The target is a glutaredoxin family protein from Bradyrhizobium.

Target sequence: MYASTSSMFRTRPHVGDIVVYGSRWCGITMMVRRHLDRAGVPYHFVDWEAYPEARSQLEWLAGGRIASPTVTIGGQVLVQPSLRELDWALTRAGYR

Starting nanobody, numbered sequentially along the chain: EVQLVESGGGTVQPGGSLRLSCEVSGTGIFILSMGWDRQAPGKQRELVATITSFGKTEYADSVKGRFAISRDKDKNTVYLEMNNLKPEDTAVYYCDVHYIDFRRLRVYRSWGQGTQVTVSS

Predicted structure:
């Protein structure tokens, strides 16, 4: 028989495991988002001015202050990445 | 991890209405979107409607104009107002949630056990 069934089997990592956290009106954040849009890379945007608890949680996990934008790719954290750093991380994670 | 509590299913006549609800709870999570899938016997599971944390909605073509999705941010509760129901809407409806788990900094998808909607002719 299959492995034991539980509520855990109804939960799994999902497509678009890229999150951009930051201020919606930050120019660097807009640039990163536009770059991802042009590359056809799906991502989620979290406006941490609207959701300050997300900022607090991310700061806690990063062990310090973070800045807009902060990008996570499959659990890796990039604070204010350059577009070159972002592209490198996307390539390593298989997003291009 | 998340817990999903679905309600509102039932049996109605064609042309009738139902309102589904799903309350989502969990610690250390951030809800990105909530929505509903459905699966009729012998058919593939299909997306019915979604609503993002920004309020953007999307609907399957087969339900546009008849179904309306909404959410209550304070309770992390999503609603599906189903109007002018047809026999082809008969299915098990699943609450379907995408969220960030802050402990892992990853996006997860979870769905409920489902609630039966039956439109009898």
């Amino acid at each position: 028989m299959y492995a034991s069934t539980s509520s855990m089997f109804r939960t799994r990592p999902h497509v678009g495991d890229i999150v951009v956290y930051g201020s919606r009106w930050c120019g660097i954040t807009m640039m990163v988002r536009r770059h991802l849009d042009r590359a056809g890379v799906p991502y989620h945007f979290v406006d941490w001015e609207a959701y300050p608890e997300a900022r607090s949680q991310l700061e806690w996990l990063a062990g310090g202050r973070i800045a807009s934008p902060t990008v996570t790719i499959g659990g890796q954290v990039l604070v204010q990445p350059s577009l070159r750093e972002l592209d490198w991380a996307l390539t390593r994670a298989g997003y291009r | 991890e998340v817990q999903l509590v679905e309600s509102g299913g039932g049996t109605v006549q064609p042309g009738g209405s139902l309102r589904l609800s799903c309350e989502v709870s969990g610690t250390g999570i951030f809800i990105l979107s909530m929505g509903w899938d459905r699966q009729a016997p012998g058919k593939q599971r299909e997306l019915v409607a979604t609503i993002t944390s920004f309020g953007k909605t999307e609907y399957a073509d087969s339900v546009k104009g008849r179904f309306a999705i909404s959410r209550d941010k304070d309770k992390n509760t999503v609603y599906l107002e189903m109007n002018n129901l047809k026999p082809e809407d008969t299915a098990v409806y699943y609450c379907d949630v995408h969220y960030i788990d802050f402990r892992r900094l990853r996006v997860y998808r979870s769905w409920g056990q489902g609630t039966q909607v039956t439109v009898s002719s």

All structures and effects described here came from computation, and none was measured in an experiment.

## Mutant 1: L105I and V107Y

Both replacements fell in the binder's CDR3 loop. L105 lay against target L58, L61 and T72, and its backbone hydrogen-bonded to that of G75. V107 contacted target H14 and D17, with backbone hydrogen bonds to both.

Predicted affinity decreased sharply, and the binder could not be placed reliably. Isoleucine branches closer to the backbone than leucine, and tyrosine is much larger than valine, so either could have disturbed these close contacts.

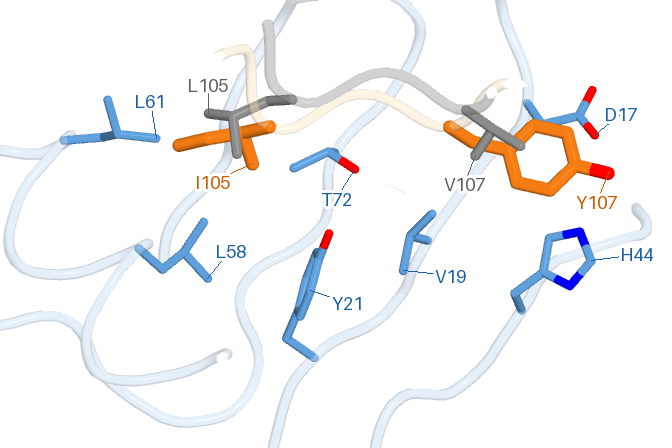
L105I and V107Y near target D17, L58 and L61, with old side chains in gray, new ones in orange and target residues in blue. Dashes in these pictures mark polar contacts in a single prediction; the description keeps to bonds found in a majority of the models.

## Mutant 2: F30A and F54Y

In the binder's CDR1, F30 rested on target V46 and Y51. F54, in CDR2, only grazed target R24 and F45.

The pair decreased predicted affinity and left the binding position uncertain. Trimming F30 to alanine removed most of a hydrophobic side chain, a plausible cause, though the added hydroxyl at position 54 may also have mattered.

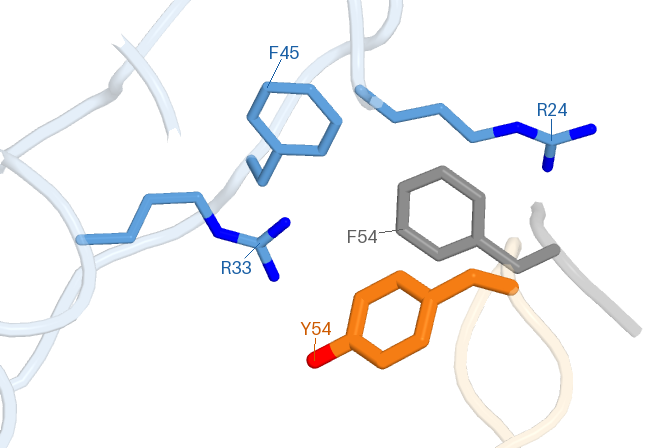
F54Y beside target R24, R33 and F45.

## Mutant 3: F102K

The ring of F102, in the binder's CDR3, sat against target Y21 and the helix residues A54 and Q57.

This single replacement brought a large decrease in predicted affinity, with no dependable model of the complex. Lysine probably could not match the ring's broad nonpolar surface, and its charge would be costly to bury.

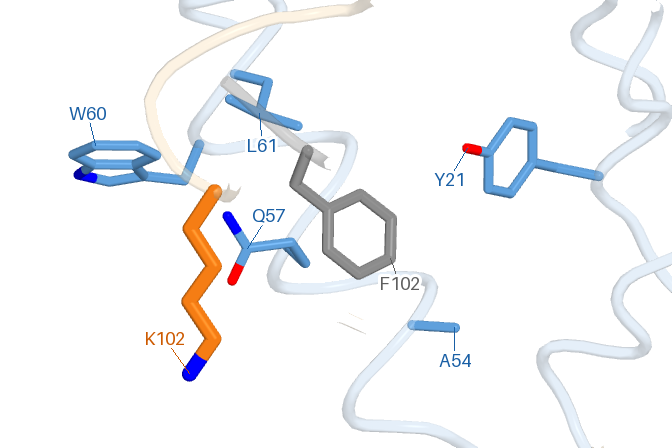
F102K with target Y21, A54, Q57 and L61.

## Mutant 4: F102Y and R109Y

Here the binder's F102, next to target Y21, A54 and Q57, gained a hydroxyl. Also replaced was R109, which shared a backbone hydrogen bond with target R12 while holding a like charge near it.

Predicted affinity fell steeply, and no clear binding arrangement emerged. Any relief from charge repulsion was apparently outweighed, perhaps because the site around position 102 could not accommodate a polar tip.

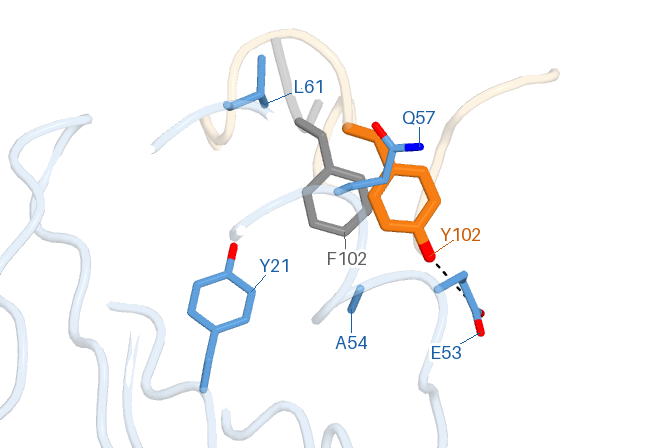
F102Y among target Y21, A54, Q57 and L61.

## Mutant 5: V107H and S110L

The binder's V107 nestled against target H14 and D17, while S110, farther along CDR3, hydrogen-bonded to target T11.

A large decrease in predicted affinity followed, and the model could not settle on a placement. Histidine, like the earlier tyrosine, may have been too bulky at position 107, but leucine also removed the hydroxyl at 110.

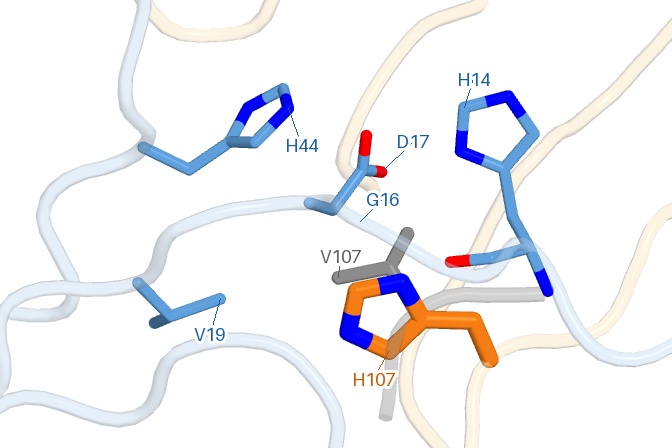
V107H near target H14, D17 and H44.

## Mutant 6: Y108H and S110P

Y108 in the binder's CDR3 covered target T11, R12 and P13, and its neighbor S110 hydrogen-bonded to T11.

Predicted affinity decreased, with the complex poorly defined. Histidine offers a smaller ring, and proline both restricts the backbone and lacks serine's hydrogen-bond donors. Either might have loosened the hold on this target segment.

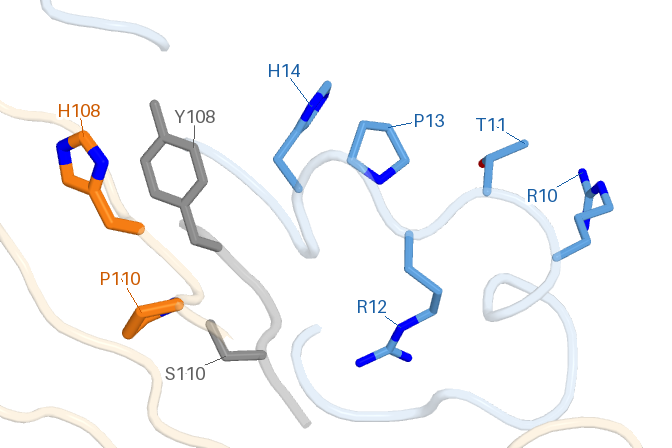
Y108H and S110P along target R10 to H14.

## Mutant 7: L105T and Y108E

The binder's L105 contacted the target's helical leucines L58 and L61, along with T72, while Y108 lay over target T11 to P13.

This mutant showed a steep decrease in predicted affinity and no trustworthy placement. Both replacements exchanged large, mostly nonpolar side chains for smaller, more polar ones, which probably sacrificed hydrophobic contact.

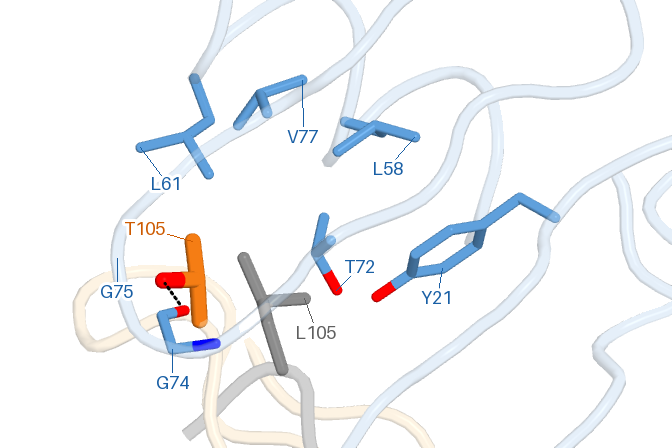
L105T facing target L58, L61 and T72.

## Mutant 8: L32T and F102Y

L32, in the binder's CDR1, leaned on H44 in a target strand. Its replacement was paired with tyrosine at F102, the binder's contact with target Y21, A54 and Q57.

Predicted affinity decreased greatly, and the binding geometry was unresolved. F102Y had now appeared in two much weaker predictions, which cast suspicion on the hydroxyl, although it was never tested alone.

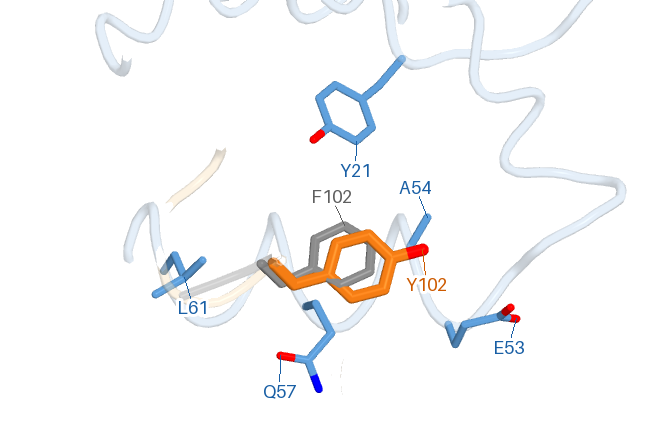
F102Y beside target Y21, A54 and Q57.

## Mutant 9: Y108Q and R109I

These adjacent binder residues met the same target segment: Y108 spanned T11 to P13, and R109 paired its backbone with R12.

The result was a large decrease in predicted affinity, without a reliable bound structure. Losing the aromatic ring may explain it, as in the other mutants at position 108. Again, removing the positive charge at 109 did not rescue the pair.

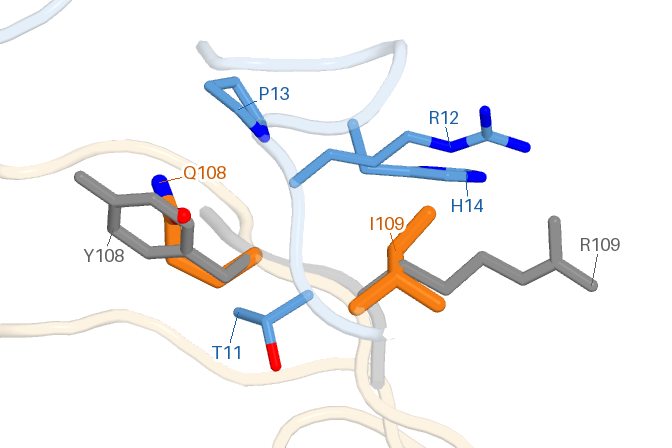
Y108Q and R109I, laid onto the earlier design's pose, near target T11, R12 and P13.

## Mutant 10: L32S and F102Q

Two hydrophobic binder residues became polar: L32, which touched target H44, and F102, which touched target Y21, A54 and Q57.

Predicted affinity dropped heavily, and the binder's position remained in doubt. Serine is much shorter than leucine and glutamine has no ring, so both sites probably lost nonpolar coverage.

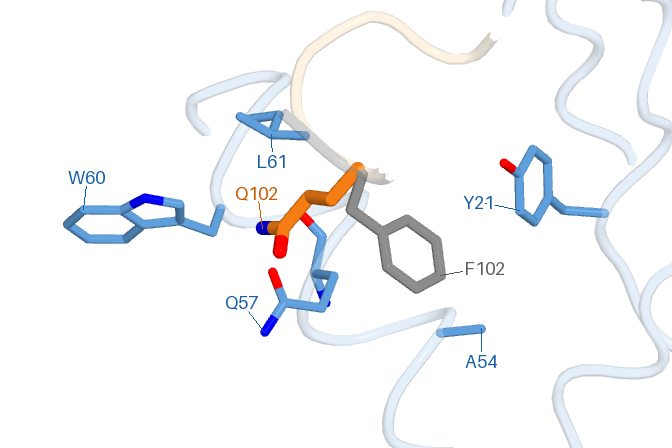
F102Q, laid onto the earlier design's pose, with target Y21, A54 and Q57.

## Mutant 11: S53L and F54E

In the binder's CDR2, S53 made a backbone hydrogen bond to target Y51, and F54 brushed target R24 and F45.

Predicted affinity increased, making this the best design so far, and both replacements were carried forward. L53 now pressed against Y51 in place of the hydrogen bond, while E54 still made only light contact with R24 and F45. Added hydrophobic surface and a negative charge near an arginine could each have helped.

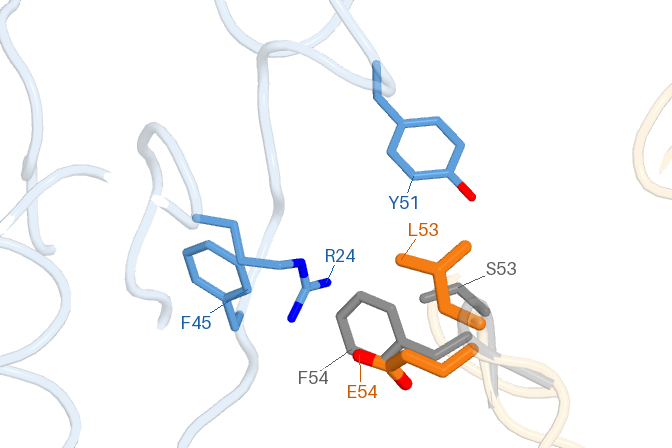
S53L and F54E beside target R24, F45 and Y51.

## Mutant 12: L53F and F102L

Leucine and phenylalanine traded places in the binder. L53 had contacted target Y51, and F102 had contacted target Y21, A54 and Q57.

Against mutant 11, predicted affinity decreased sharply. F53 reached target V46 as well as Y51, but L102 lost Y21. Binder R106 also lost its salt bridge to target D17, and V107 its backbone hydrogen bond to the same residue. The exchange seems to have unseated part of CDR3, though which replacement did so was unclear.

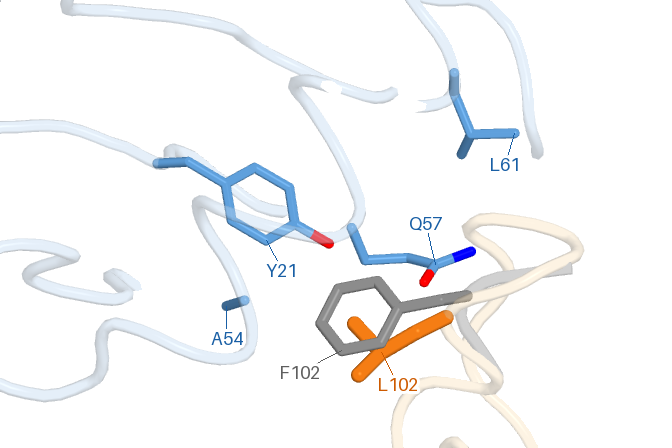
F102L near target Y21, A54, Q57 and L61.

## Mutant 13: F30M and S110G

The binder's F30 lay on target V46 and Y51, and S110 hydrogen-bonded to target T11.

Predicted affinity was essentially unchanged, so mutant 11 remained the best design so far. The binder shifted, with M30 keeping both contacts and G110 only skimming target M8. Binder E54 gained a salt bridge to target R33, while I100 lost contact with target V19. Methionine appeared able to stand in for the ring, although gains and losses may have canceled.

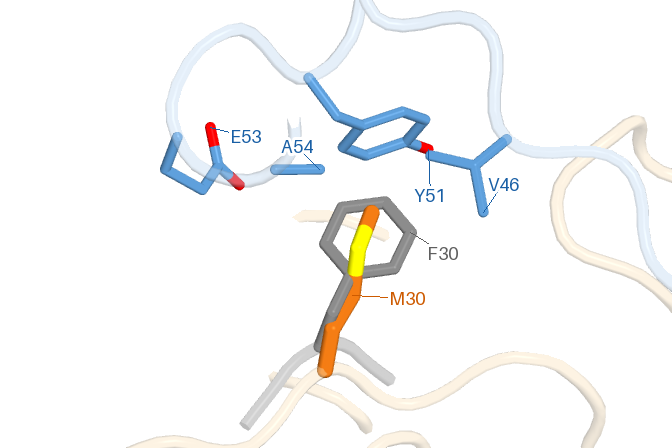
F30M against target V46, Y51 and A54.

## Mutant 14: I100V

I100, in the binder's CDR3, rested on the target strand residues V19 and Y21. Valine shortened it by one carbon.

Predicted affinity increased, and this became the best design so far. V100 made only faint contact with V19 and Y21, but the binder moved: L53 reached target V46, and E54 contacted target F45 and formed a salt bridge with R33. The smaller side chain probably let the binder settle in a way that engaged CDR2 more fully.

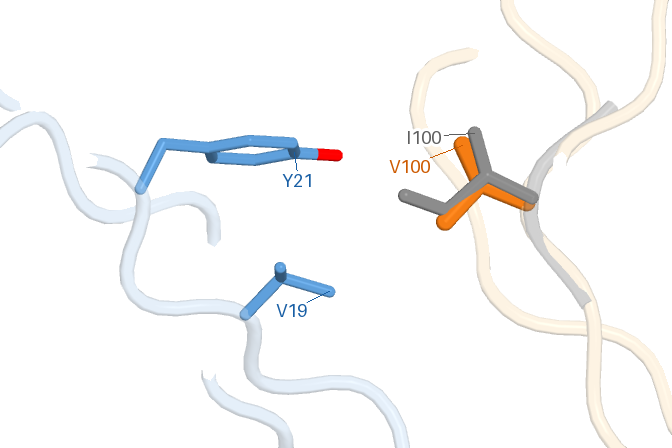
I100V near target V19 and Y21, with the old binder laid onto the new pose.

## Mutant 15: D96E and R104T

Both positions lay in the binder's CDR3. D96 had no consistent contact with the target, and R104 just brushed target G75.

The pair increased predicted affinity over mutant 14 and was kept in the new best design so far. E96 came into light contact with target R12, and T104 remained marginal to G75. These contacts did little to explain the gain, though a longer acid and one less positive charge may have suited the target's arginines.

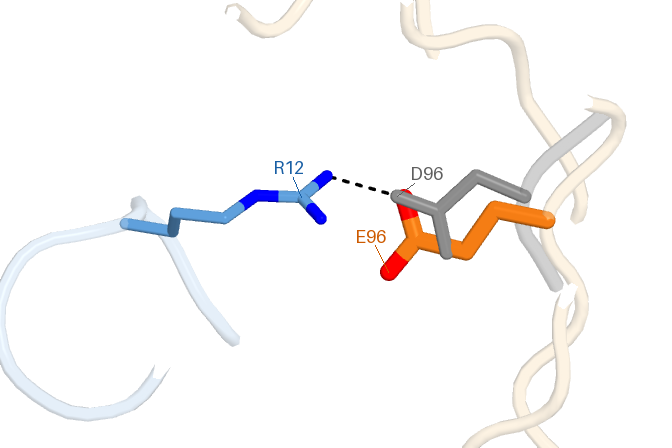
D96E beside target R12.

## Mutant 16: L32Q

The binder's L32, which sat against target H44, was replaced on its own by a polar residue of similar size.

Compared with mutant 15, predicted affinity decreased greatly. Q32 still touched H44, but the binder shifted. CDR3 picked up contacts with target H14 and Y21, while L53 lost target V46 and E54 lost both F45 and the R33 salt bridge. Leucine's nonpolar side chain probably helped hold CDR2 in place.

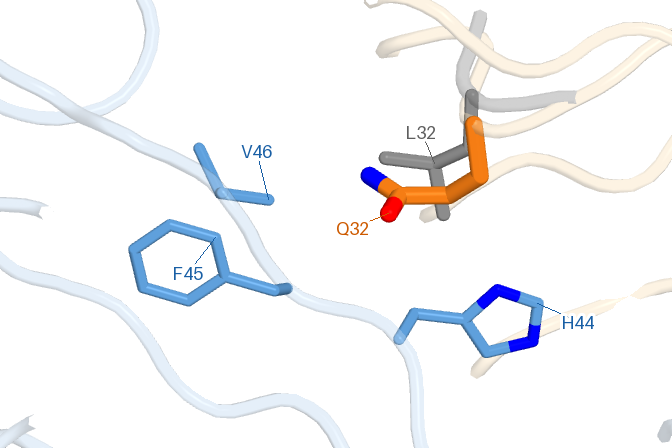
L32Q near target H44, F45 and V46, with the old binder laid onto the new pose.

## Mutant 17: L53M and E58F

In the binder's CDR2, L53 contacted target V46 and Y51, whereas E58 had no lasting contact with the target.

Predicted affinity decreased relative to mutant 15. M53 kept both contacts and added a backbone hydrogen bond to Y51, and F58 stayed out of the interface. The binder shifted, however, separating E54 from target F45 and H98 from target H44. Either methionine's different shape or the lost negative charge could have been responsible.

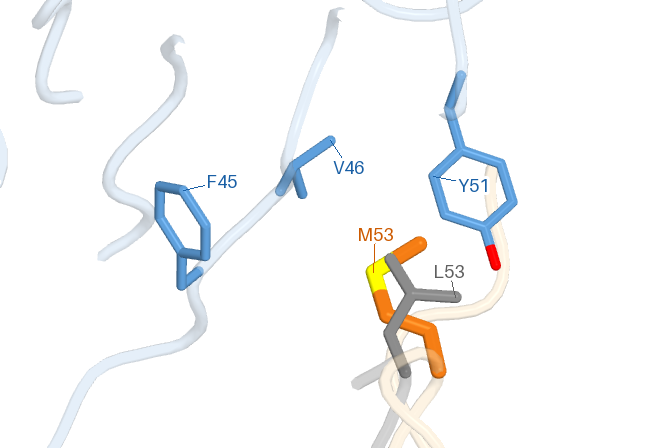
L53M with target F45, V46 and Y51.

## Mutant 18: L53W and E96Q

The binder's L53, resting on target V46 and Y51, became tryptophan. E96, in light contact with target R12, lost its charge.

Predicted affinity decreased steeply from that of mutant 15. W53 added contacts with target D47 and A50 and a hydrogen bond to the F45 backbone, while Q96 left R12. As the binder moved, F102 regained target Y21, but F30 lost target A54, and E54 lost F45 and the R33 salt bridge. The large ring may have gained its contacts at its neighbors' expense, though E96Q could also have contributed.

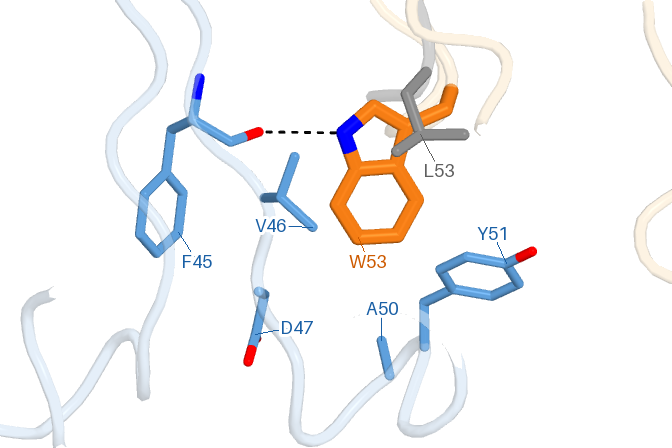
L53W among target F45, V46, D47, A50 and Y51.

## What the predictions favor

Mutant 15 was the best design overall, carrying S53L, F54E, D96E, I100V and R104T. Its predicted affinity was far above the starting design's, and its interface was modelled with confidence.

Final sequence: EVQLVESGGGTVQPGGSLRLSCEVSGTGIFILSMGWDRQAPGKQRELVATITLEGKTEYADSVKGRFAISRDKDKNTVYLEMNNLKPEDTAVYYCEVHYVDFRTLRVYRSWGQGTQVTVSS

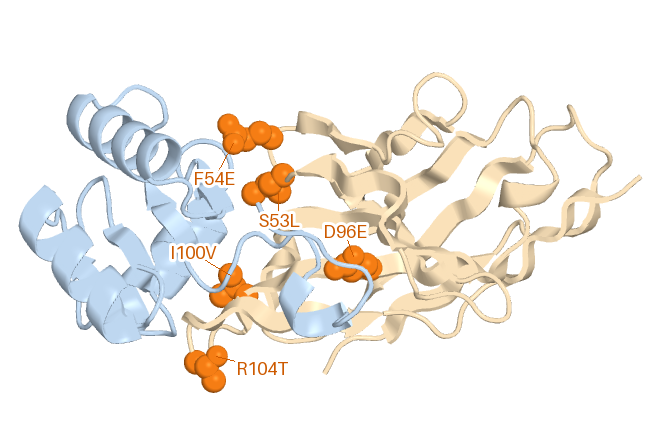
The final complex, with the target in pale blue, the binder in pale orange and side chains that differ from the start as orange spheres.

The predictions favored nonpolar side chains on two target patches. On one, binder F30, L32 and L53 covered target H44, V46 and Y51. On the other, binder F102 and L105 met the helix bearing target Q57, L58 and L61. Valine was preferred to isoleucine at binder position 100, apparently leaving room for a better overall fit.

Complementary charges surrounded these patches. In the final model, binder E54 formed salt bridges with target R24 and R33, and framework residue D37 formed one with target R12. Binder R106 paired with target D17, which also hydrogen-bonded to the backbone of binder V107.

The clearest replacements to avoid were glutamine at binder position 32 and lysine at 102, each of which greatly decreased predicted affinity alone. Paired replacements also argued, less directly, against rings at 53 and 107 and against giving up L105 or Y108. Overall, the predictions favored hydrophobic side chains sized to fit, with acids facing the target's arginines, over bulky residues that added contacts of their own while others were lost.